# Editing an antibody Fv against a Levilactobacillus helix-turn-helix protein

The target was a DNA-binding helix-turn-helix protein from Levilactobacillus.

Target sequence: MIELDLRLIKSRRIELKLTQQDMADYLDMGSKANYSRYESGKYAFDANTIPMLHKVLGIPITKLFTQKVTDSETIASTEEVS

Starting Fv, numbered sequentially along each chain: VH: QVQLQESGPGLVKPSETLSLTCTVSGGLENWWLKAWGWIRQPPGKGLEWIGSISGEGITNYNPSLKSRVTISVDTSKNQFSLKMNSMTAADTAVYYCARLKPSKAALLGLFFASALDYWGQGTLVTVSS VL: QSALTQPPSVSGAPGQRVAISCTGSSANIGGGSKVHWYQQLPRTAPKLLIYGNSKRPSGVPDRFSGSQSGTSASLVITGLQPEDEADYFCQSGDSSLNAAVFGTGTKVTVL

Structure prediction before any mutation:
């Protein structure tokens, strides 16, 4: 399953000393309360926000997402020994 | 806290070049995300935007001044500068440097639409023989 | 360069409400460019008062409010206080000029 790495997004924001209001301003989300819902995972960032997350946080787009091998993918990999 | 301070000559002769520097202190993390502007105000009159520059060096200039204005940034000194050629008496004004407020527009290089959230104290420049 | 039009002055007694208009065109306010407002106390630098049409920076009292409709914006000061006596400027981006444009300025007098 590929999904946004919210822990990386949060940790990078803190490292850069950006407030949640700063993020709301950069992402045109109005308030820090609204941004907070996205960073906590209550709401999903939409695809149009991804380029802006890359630009604000300096995280390469390829690193914004986690790639997790599901149990079925792991099992299929192992069983494909042929 | 972010602080901006203008420096440069207070008196310029007609036809000469004005050179001002703004020194920035505080809030310097992520300089490449920051953007800066120059604004002037003739005594007793309104505000006029001169131009803006990002930490990456992208500029916007007021079209009425563009032919004689150059704005530059020196990140190693935490400074940005204004040069304005061919000064006349009409250019006598208080000159302010300012920071562009973080916004989506500023991030995309549309500096002319951005608010200015921190201002220097201003420096009076008089053009006189 | 076109400027945004503001009344030259408005006045009110302490405690009253005053409103300052900022009139632009389809190239700036009417085209969706956000409006920002600055307060300039005598002999001081401008200070950001309202941004993004209606948002207040930290430290700005809630008696200051902004709005935008059509090609115009408005700054409202309720509960007018003597320290509100200042010049007020609006600002917007102008897409036809690729330039920031300021309003002509309004002097608020507290009677």

Nothing was measured in a lab: every structure was computed, and each effect was called from a prediction of the interface.

## Glutamate in place of heavy-chain Leu107, asparagine in place of light-chain Lys55

The first mutant changed both chains. Heavy-chain Leu107, in CDR-H3, rested against the target's Tyr26, Met52 and Lys55, while light-chain Lys55, in CDR-L2, only grazed the target's Gly30.

The pair was a predicted loss, and the starting design remained the baseline. The mutant could not be placed reliably on the target, so its contacts were unknown. A carboxylate probably suited the aromatic ring and methionine poorly, although the light-chain edit may have contributed too.

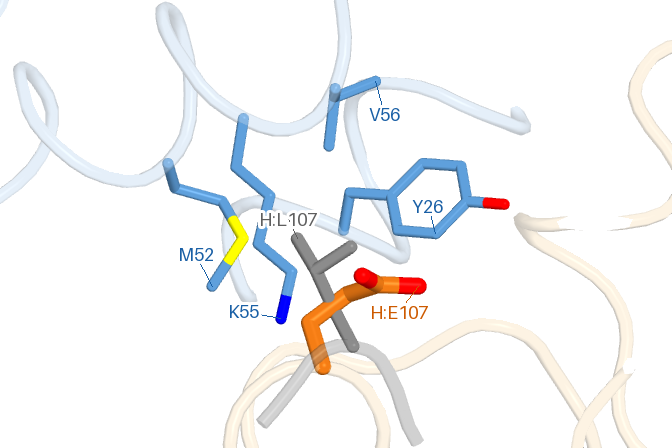
Glutamate in place of heavy-chain Leu107, with the old side chain in gray, the new one in orange, and target Tyr26, Met52, Lys55 and Val56 in blue. Only one of the repeated predictions is pictured each time, with dashes for its possible hydrogen bonds; the text goes by what most predictions agree on, which may be fewer bonds.

## Tyrosine in place of heavy-chain Lys101

Heavy-chain Lys101, near the start of CDR-H3, formed a salt bridge with the target's Asp25.

With tyrosine there, the mutant scored below the baseline and was dropped. No dependable binding geometry emerged. A neutral phenol cannot pair charges with aspartate, so losing the salt bridge was a plausible cause, as was the difficulty of fitting a rigid ring where a flexible chain had been.

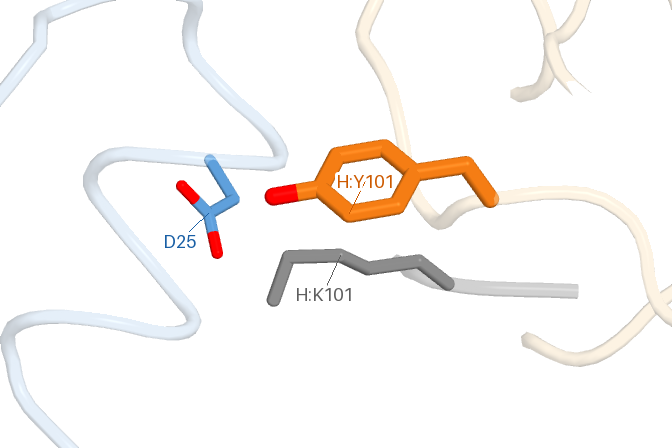
Tyrosine in place of heavy-chain Lys101, shown with target Asp25.

## Asparagine in place of heavy-chain Leu110, phenylalanine in place of heavy-chain Leu116

Neither of these CDR-H3 leucines touched the target consistently. One became smaller and polar, the other larger and aromatic.

Predicted affinity rose, and both edits entered the baseline. The new residues made no lasting contact either, but heavy-chain Trp32, in CDR-H1, now leaned on the target's Leu16. The effect may have been indirect, through a change in how the loops sat together. Since the edits came as a pair, neither could be credited alone.

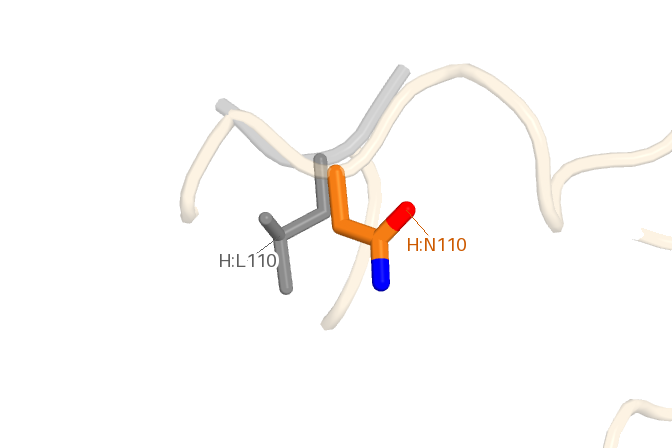
Asparagine in place of heavy-chain Leu110, with no target residue near enough to draw.

## Arginine in place of both heavy-chain Lys104 and Leu108

Heavy-chain Lys104 shared a backbone-to-backbone hydrogen bond with the target's Asp25 and lay against its Asp28. Further along CDR-H3, Leu108 touched the target's Met52.

The double mutant scored below the baseline, so neither arginine was kept. Its position on the target was too uncertain to read contacts from. Lysine to arginine preserves charge, whereas leucine to arginine puts a charge at a hydrophobic contact. That made position 108 the likelier culprit, though nothing separated the two.

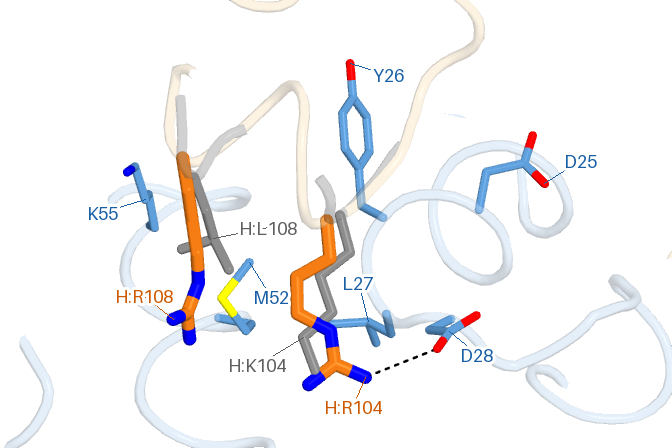
Arginines in place of heavy-chain Lys104 and Leu108, with target Asp25, Tyr26, Asp28, Met52 and Lys55 among the residues drawn.

## Aspartate in place of light-chain Ser54

This edit added a negative charge to CDR-L2, where light-chain Ser54 had no regular contact with the target.

Predicted affinity was essentially unchanged, and the baseline kept serine. Aspartate found no partner either, suggesting that the site lay too far from the interface for the charge to matter.

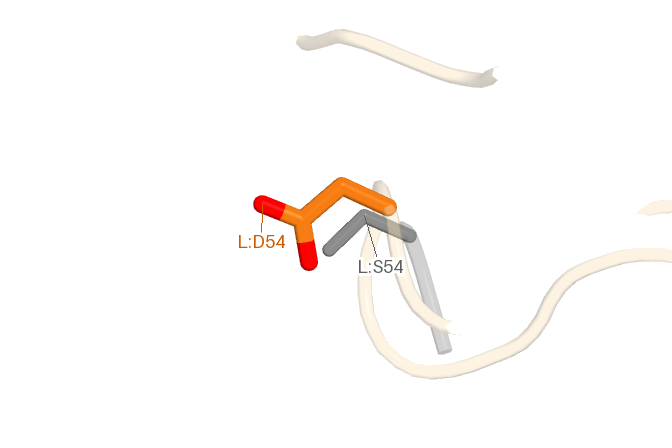
Aspartate in place of light-chain Ser54, with no target residue within drawing range.

## Glutamine in place of heavy-chain Asn30

Heavy-chain Asn30, in CDR-H1, sat against the target's Leu16 and hydrogen-bonded to its backbone. Glutamine offered the same amide on a chain one methylene longer.

The result was a predicted loss, and asparagine stayed. Gln30 retained both interactions with Leu16, but neighbouring heavy-chain Glu29 no longer rested on the target's Lys17. Accommodating the extra length may have nudged the loop, at least in this version of the Fv.

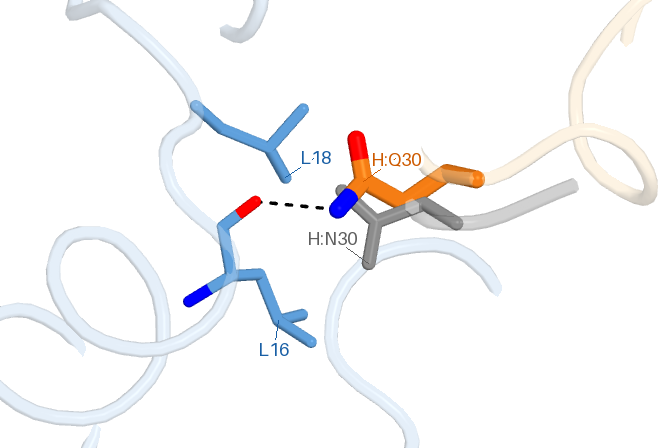
Glutamine in place of heavy-chain Asn30, beside target Leu16 and Leu18.

## Arginine in place of heavy-chain Trp32

In the baseline, heavy-chain Trp32 lay against the target's Leu16. The edit exchanged its broad aromatic ring for a long, flexible, positively charged side chain.

This gave a large predicted gain, and the mutant became the baseline. Arg32 hydrogen-bonded to the backbone of the target's Lys55 and Val56, and heavy-chain Leu108 picked up a contact with that same Lys55. These target residues lie near the end of a helix, where carbonyl oxygens often lack partners. Arginine's guanidinium group probably capped them, supplying several donors and a positive charge that suits a helix's C-terminal end.

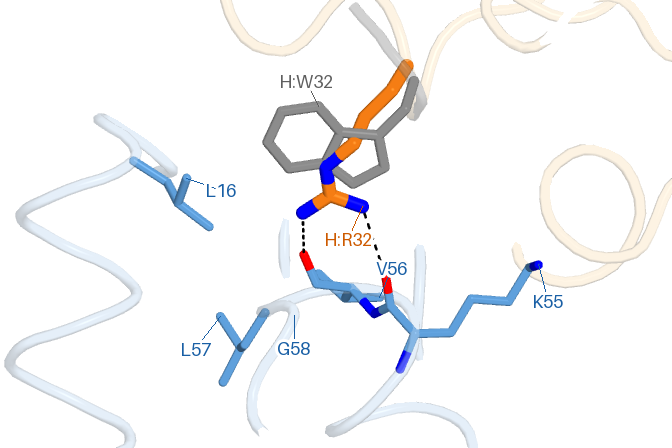
Arginine in place of heavy-chain Trp32, with target Leu16, Lys55, Val56, Leu57 and Gly58.

## Arginine in place of heavy-chain Lys34

Heavy-chain Lys34, also in CDR-H1, had no stable partner on the target. Arginine preserved its charge.

Predicted affinity fell sharply, and the edit was discarded. Arg34 formed a salt bridge with target Asp22, heavy-chain Lys101 regained one with target Asp25, and heavy-chain Leu28 met target Lys17. Meanwhile, heavy-chain Glu29 left Lys17, heavy-chain Asn30 lost its hydrogen bond to target Leu16, and heavy-chain Leu33 came off target Tyr26. The new charge pairs seemingly drew CDR-H1 out of a better arrangement. Surface salt bridges compete with water and often repay little of the packing they displace.

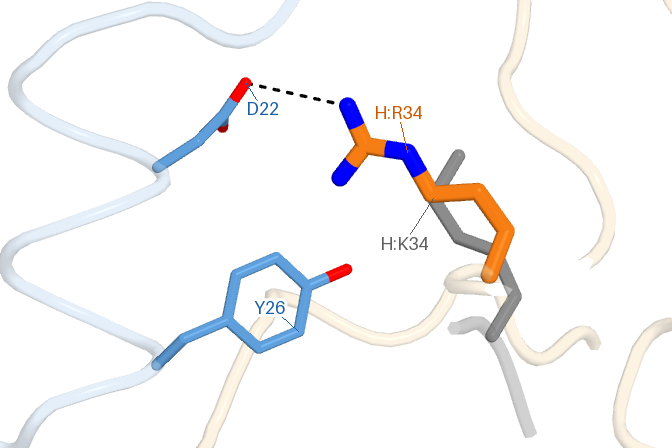
Arginine in place of heavy-chain Lys34, shown with target Asp22 and Tyr26.

## Valine in place of heavy-chain Leu107

Heavy-chain Leu107 still nestled among the target's Tyr26, Met52 and Lys55. Valine kept the position hydrophobic but was shorter and branched closer to the backbone.

The mutant scored below the baseline, which retained leucine. Val107 reached the same target residues, yet a backbone hydrogen bond between heavy-chain Leu33 and target Tyr26 disappeared. The smaller side chain probably filled the site less well, with the resulting adjustment felt in CDR-H1.

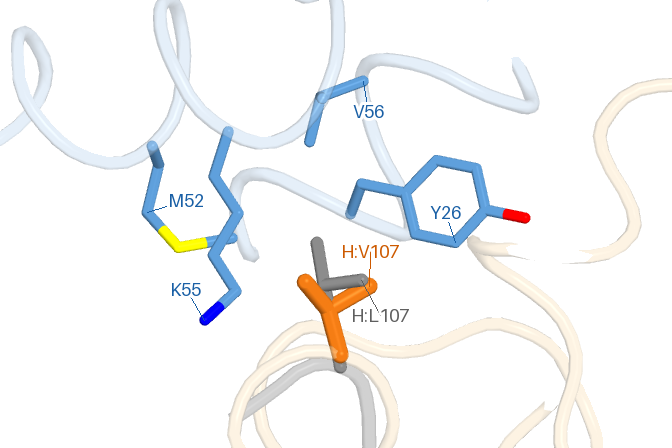
Valine in place of heavy-chain Leu107, among target Tyr26, Met52, Lys55 and Val56.

## Glutamine in place of heavy-chain Asn30, alongside Arg32

With heavy-chain Arg32 present, Asn30 touched both Leu16 and Leu18 of the target and still hydrogen-bonded to the Leu16 backbone.

This time glutamine scored about level with the baseline, and it was not adopted. It reproduced all of asparagine's contacts, with nothing lost elsewhere. The loop apparently had room for the longer amide now, a sign that an edit's cost can depend on its neighbours.

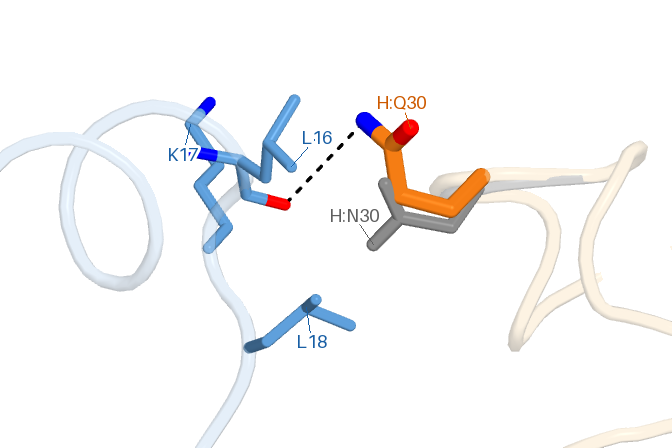
Glutamine in place of heavy-chain Asn30, with target Leu16, Lys17 and Leu18.

## Isoleucine in place of heavy-chain Asn30, histidine in place of heavy-chain Lys104

Heavy-chain Asn30 bonded to the backbone of target Leu16 and touched Leu16 and Leu18. Heavy-chain Lys104 made its backbone bond to target Asp25 and lay along Asp28 and Met52.

Together the edits produced a large predicted loss, and both were dropped. His104 preserved lysine's contacts, but Ile30 had no consistent hold on the target. Heavy-chain Leu28 replaced Glu29 against target Lys17, and heavy-chain Leu108 slipped off target Lys55. The contacts pointed toward isoleucine, whose side chain cannot hydrogen-bond, without clearing histidine.

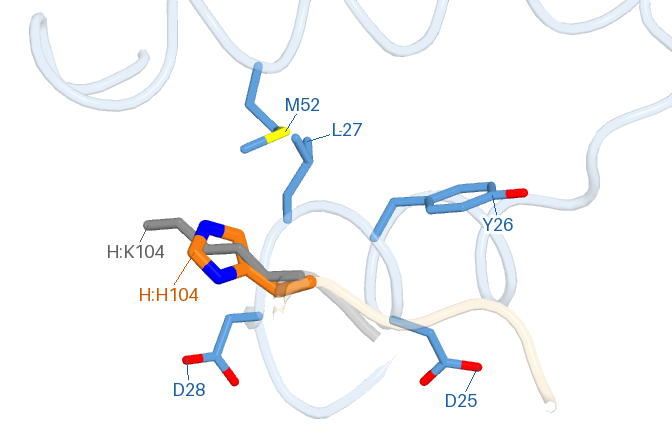
Histidine in place of heavy-chain Lys104, with target Asp25, Tyr26, Leu27, Asp28 and Met52.

## Glycine in place of heavy-chain Phe112

Heavy-chain Phe112 sat in CDR-H3 without a persistent target contact. Glycine removed its side chain entirely.

The mutant scored above the baseline and replaced it. Gly112 did not engage the target either, so the contacts did not explain the predicted gain. Glycine's backbone freedom, or simply the removal of a bulky ring, may have let the loop settle more comfortably.

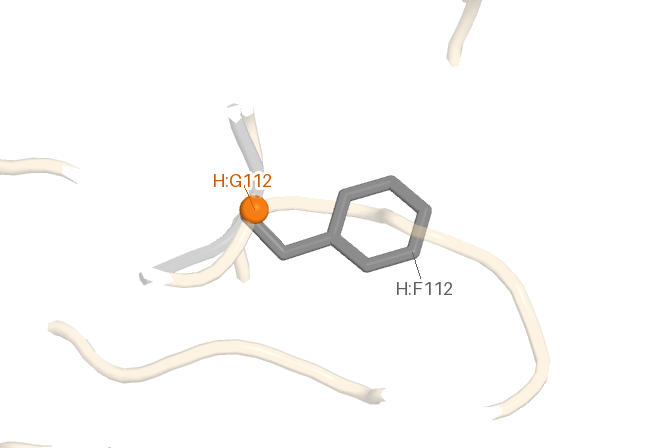
Glycine in place of heavy-chain Phe112, with no target residue close enough to appear.

## Glutamine in place of heavy-chain Asn30, alongside Arg32 and Gly112

In the updated baseline, heavy-chain Asn30 hydrogen-bonded to the backbone of target Leu16 and rested on Leu18.

Glutamine left predicted affinity about where it was, so asparagine again stayed. Gln30 touched both target leucines but lacked the hydrogen bond. The added contact with Leu16 may have offset the missing bond.

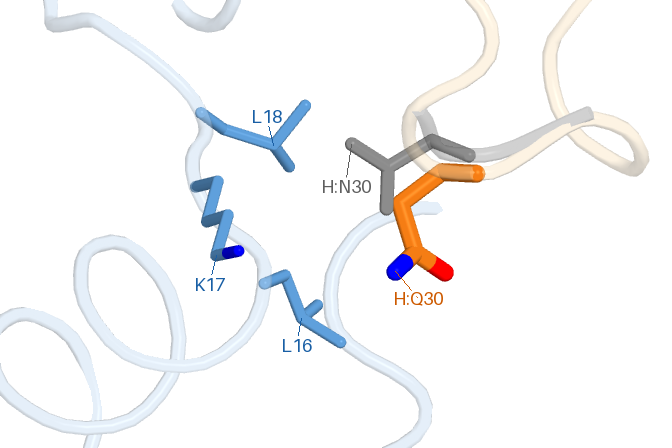
Glutamine in place of heavy-chain Asn30, next to target Leu16, Lys17 and Leu18.

## Aspartate in place of heavy-chain Leu107

This edit put a short, negatively charged side chain where heavy-chain Leu107 met the target's Tyr26, Met52 and Lys55.

Predicted affinity fell steeply, leaving the baseline as it was. The prediction settled on no trustworthy arrangement of the complex. Stripping water from a carboxylate in a largely nonpolar site was probably too costly, even with a target lysine nearby. That reading fitted the earlier glutamate-containing mutant and the milder loss with valine.

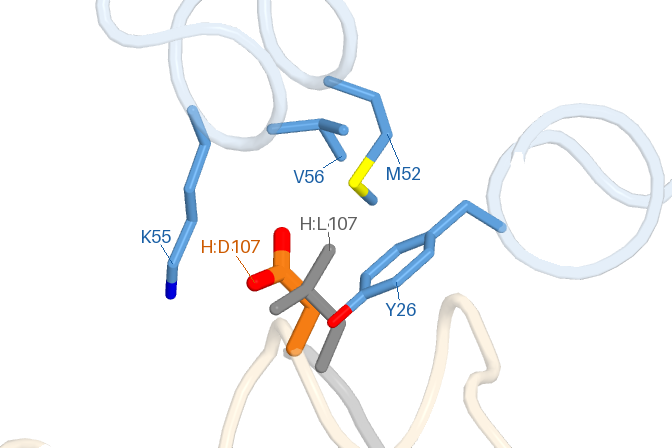
Aspartate in place of heavy-chain Leu107, shown with target Tyr26, Met52, Lys55 and Val56.

## Tryptophan in place of heavy-chain Asn30

Here the small amide that bonded to the target's Leu16 backbone and touched its Leu18 gave way to an indole ring.

The mutant scored far below the baseline and was set aside. Trp30 kept no stable contact with the target. The ring was probably too bulky and rigid to take over the amide's role. Both hydrophobic replacements at this position had lost touch with the target, whereas glutamine had always stayed in contact.

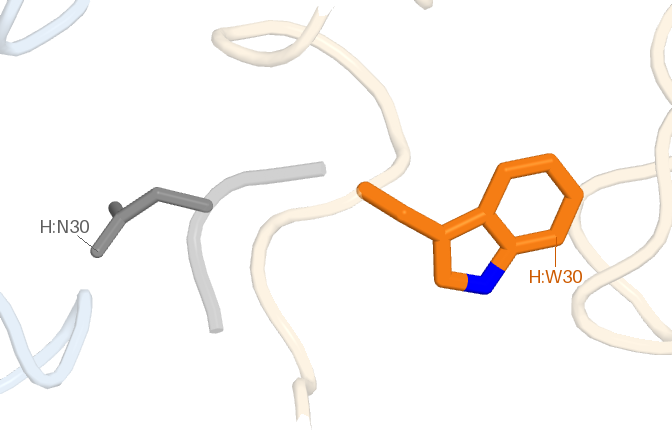
Tryptophan in place of heavy-chain Asn30, with the old binder overlaid on the new pose and no target residue near enough to draw.

## Leucine in place of heavy-chain Arg32

Heavy-chain Arg32 was donating hydrogen bonds to the backbone of the target's Lys55 and Val56.

Leucine brought a predicted loss, and arginine was retained. Leu32 made no reliable contact, not even with target Leu16, which tryptophan had reached. This supported the idea that the position rewarded long reach and hydrogen-bond donors more than hydrophobic surface.

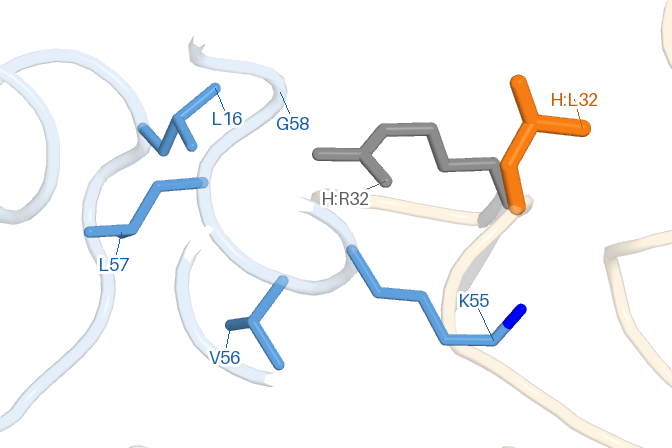
Leucine in place of heavy-chain Arg32, with target Leu16, Lys55, Val56, Leu57 and Gly58.

## Leucine in place of heavy-chain Lys104

Heavy-chain Lys104 was paired through its backbone with the target's Asp25 and lay against Asp28 and Met52.

The edit caused a large predicted loss and was not carried forward. Leu104 held on to Met52 alone, and heavy-chain Leu107 lost its own contact with that methionine. Lysine likely suited the site because its hydrocarbon stem could lie by methionine while its charge complemented the nearby aspartates. Even the backbone hydrogen bond seemed to depend on the side chain positioning the loop.

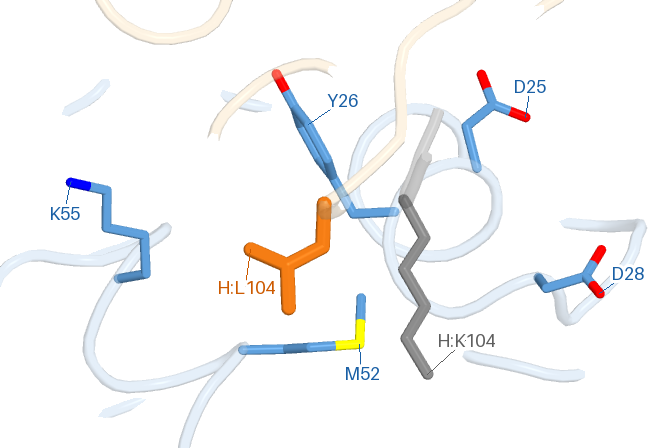
Leucine in place of heavy-chain Lys104, with target Asp25, Tyr26, Asp28, Met52 and Lys55.

## The resulting Fv and what the predictions favored

The best design carried four heavy-chain edits: arginine in place of Trp32, asparagine in place of Leu110, glycine in place of Phe112 and phenylalanine in place of Leu116. It scored far above the starting design, and its interface was predicted with confidence.

Final sequence: VH: QVQLQESGPGLVKPSETLSLTCTVSGGLENWRLKAWGWIRQPPGKGLEWIGSISGEGITNYNPSLKSRVTISVDTSKNQFSLKMNSMTAADTAVYYCARLKPSKAALLGNFGASAFDYWGQGTLVTVSS VL: QSALTQPPSVSGAPGQRVAISCTGSSANIGGGSKVHWYQQLPRTAPKLLIYGNSKRPSGVPDRFSGSQSGTSASLVITGLQPEDEADYFCQSGDSSLNAAVFGTGTKVTVL

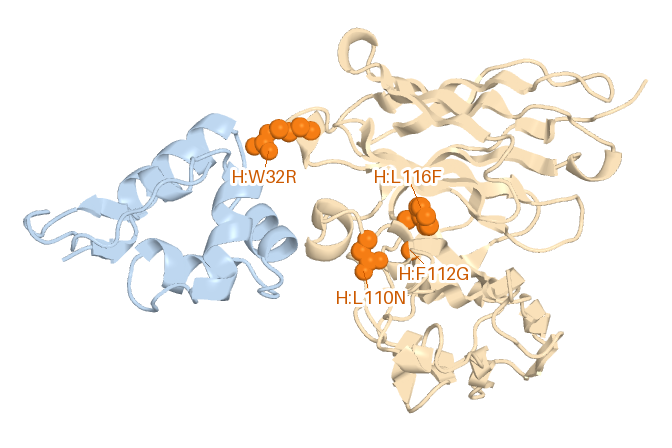
The whole final complex, with the target in pale blue, the binder in pale orange and the side chains that differ from the start as orange spheres.

The modelled interface rested on two heavy-chain loops. In CDR-H1, the predictions favored side chains that could hydrogen-bond to the target's backbone: arginine at position 32 for target Lys55 and Val56, and an amide at position 30 for target Leu16, with glutamine at best matching asparagine. Heavy-chain Leu33, never edited, supplied hydrophobic contact with target Leu18, Tyr26 and Val56, plus a backbone hydrogen bond to Tyr26.

In CDR-H3, they favored lysine at position 104, beside target Asp25, Asp28 and Met52, and leucine at 107, against target Tyr26, Met52 and Lys55. Heavy-chain Pro102 and Leu108 completed the nonpolar cover of that patch. CDR-H3 positions outside the contact surface also offered predicted gains, for less certain reasons.

The predictions argued against acidic or shorter side chains at heavy-chain position 107, hydrophobic replacements at 30, 32 and 104, and, more tentatively, a charge at 108. They also disfavored arginine at 34, where a new salt bridge came at the expense of existing packing and a hydrogen bond to the target's backbone.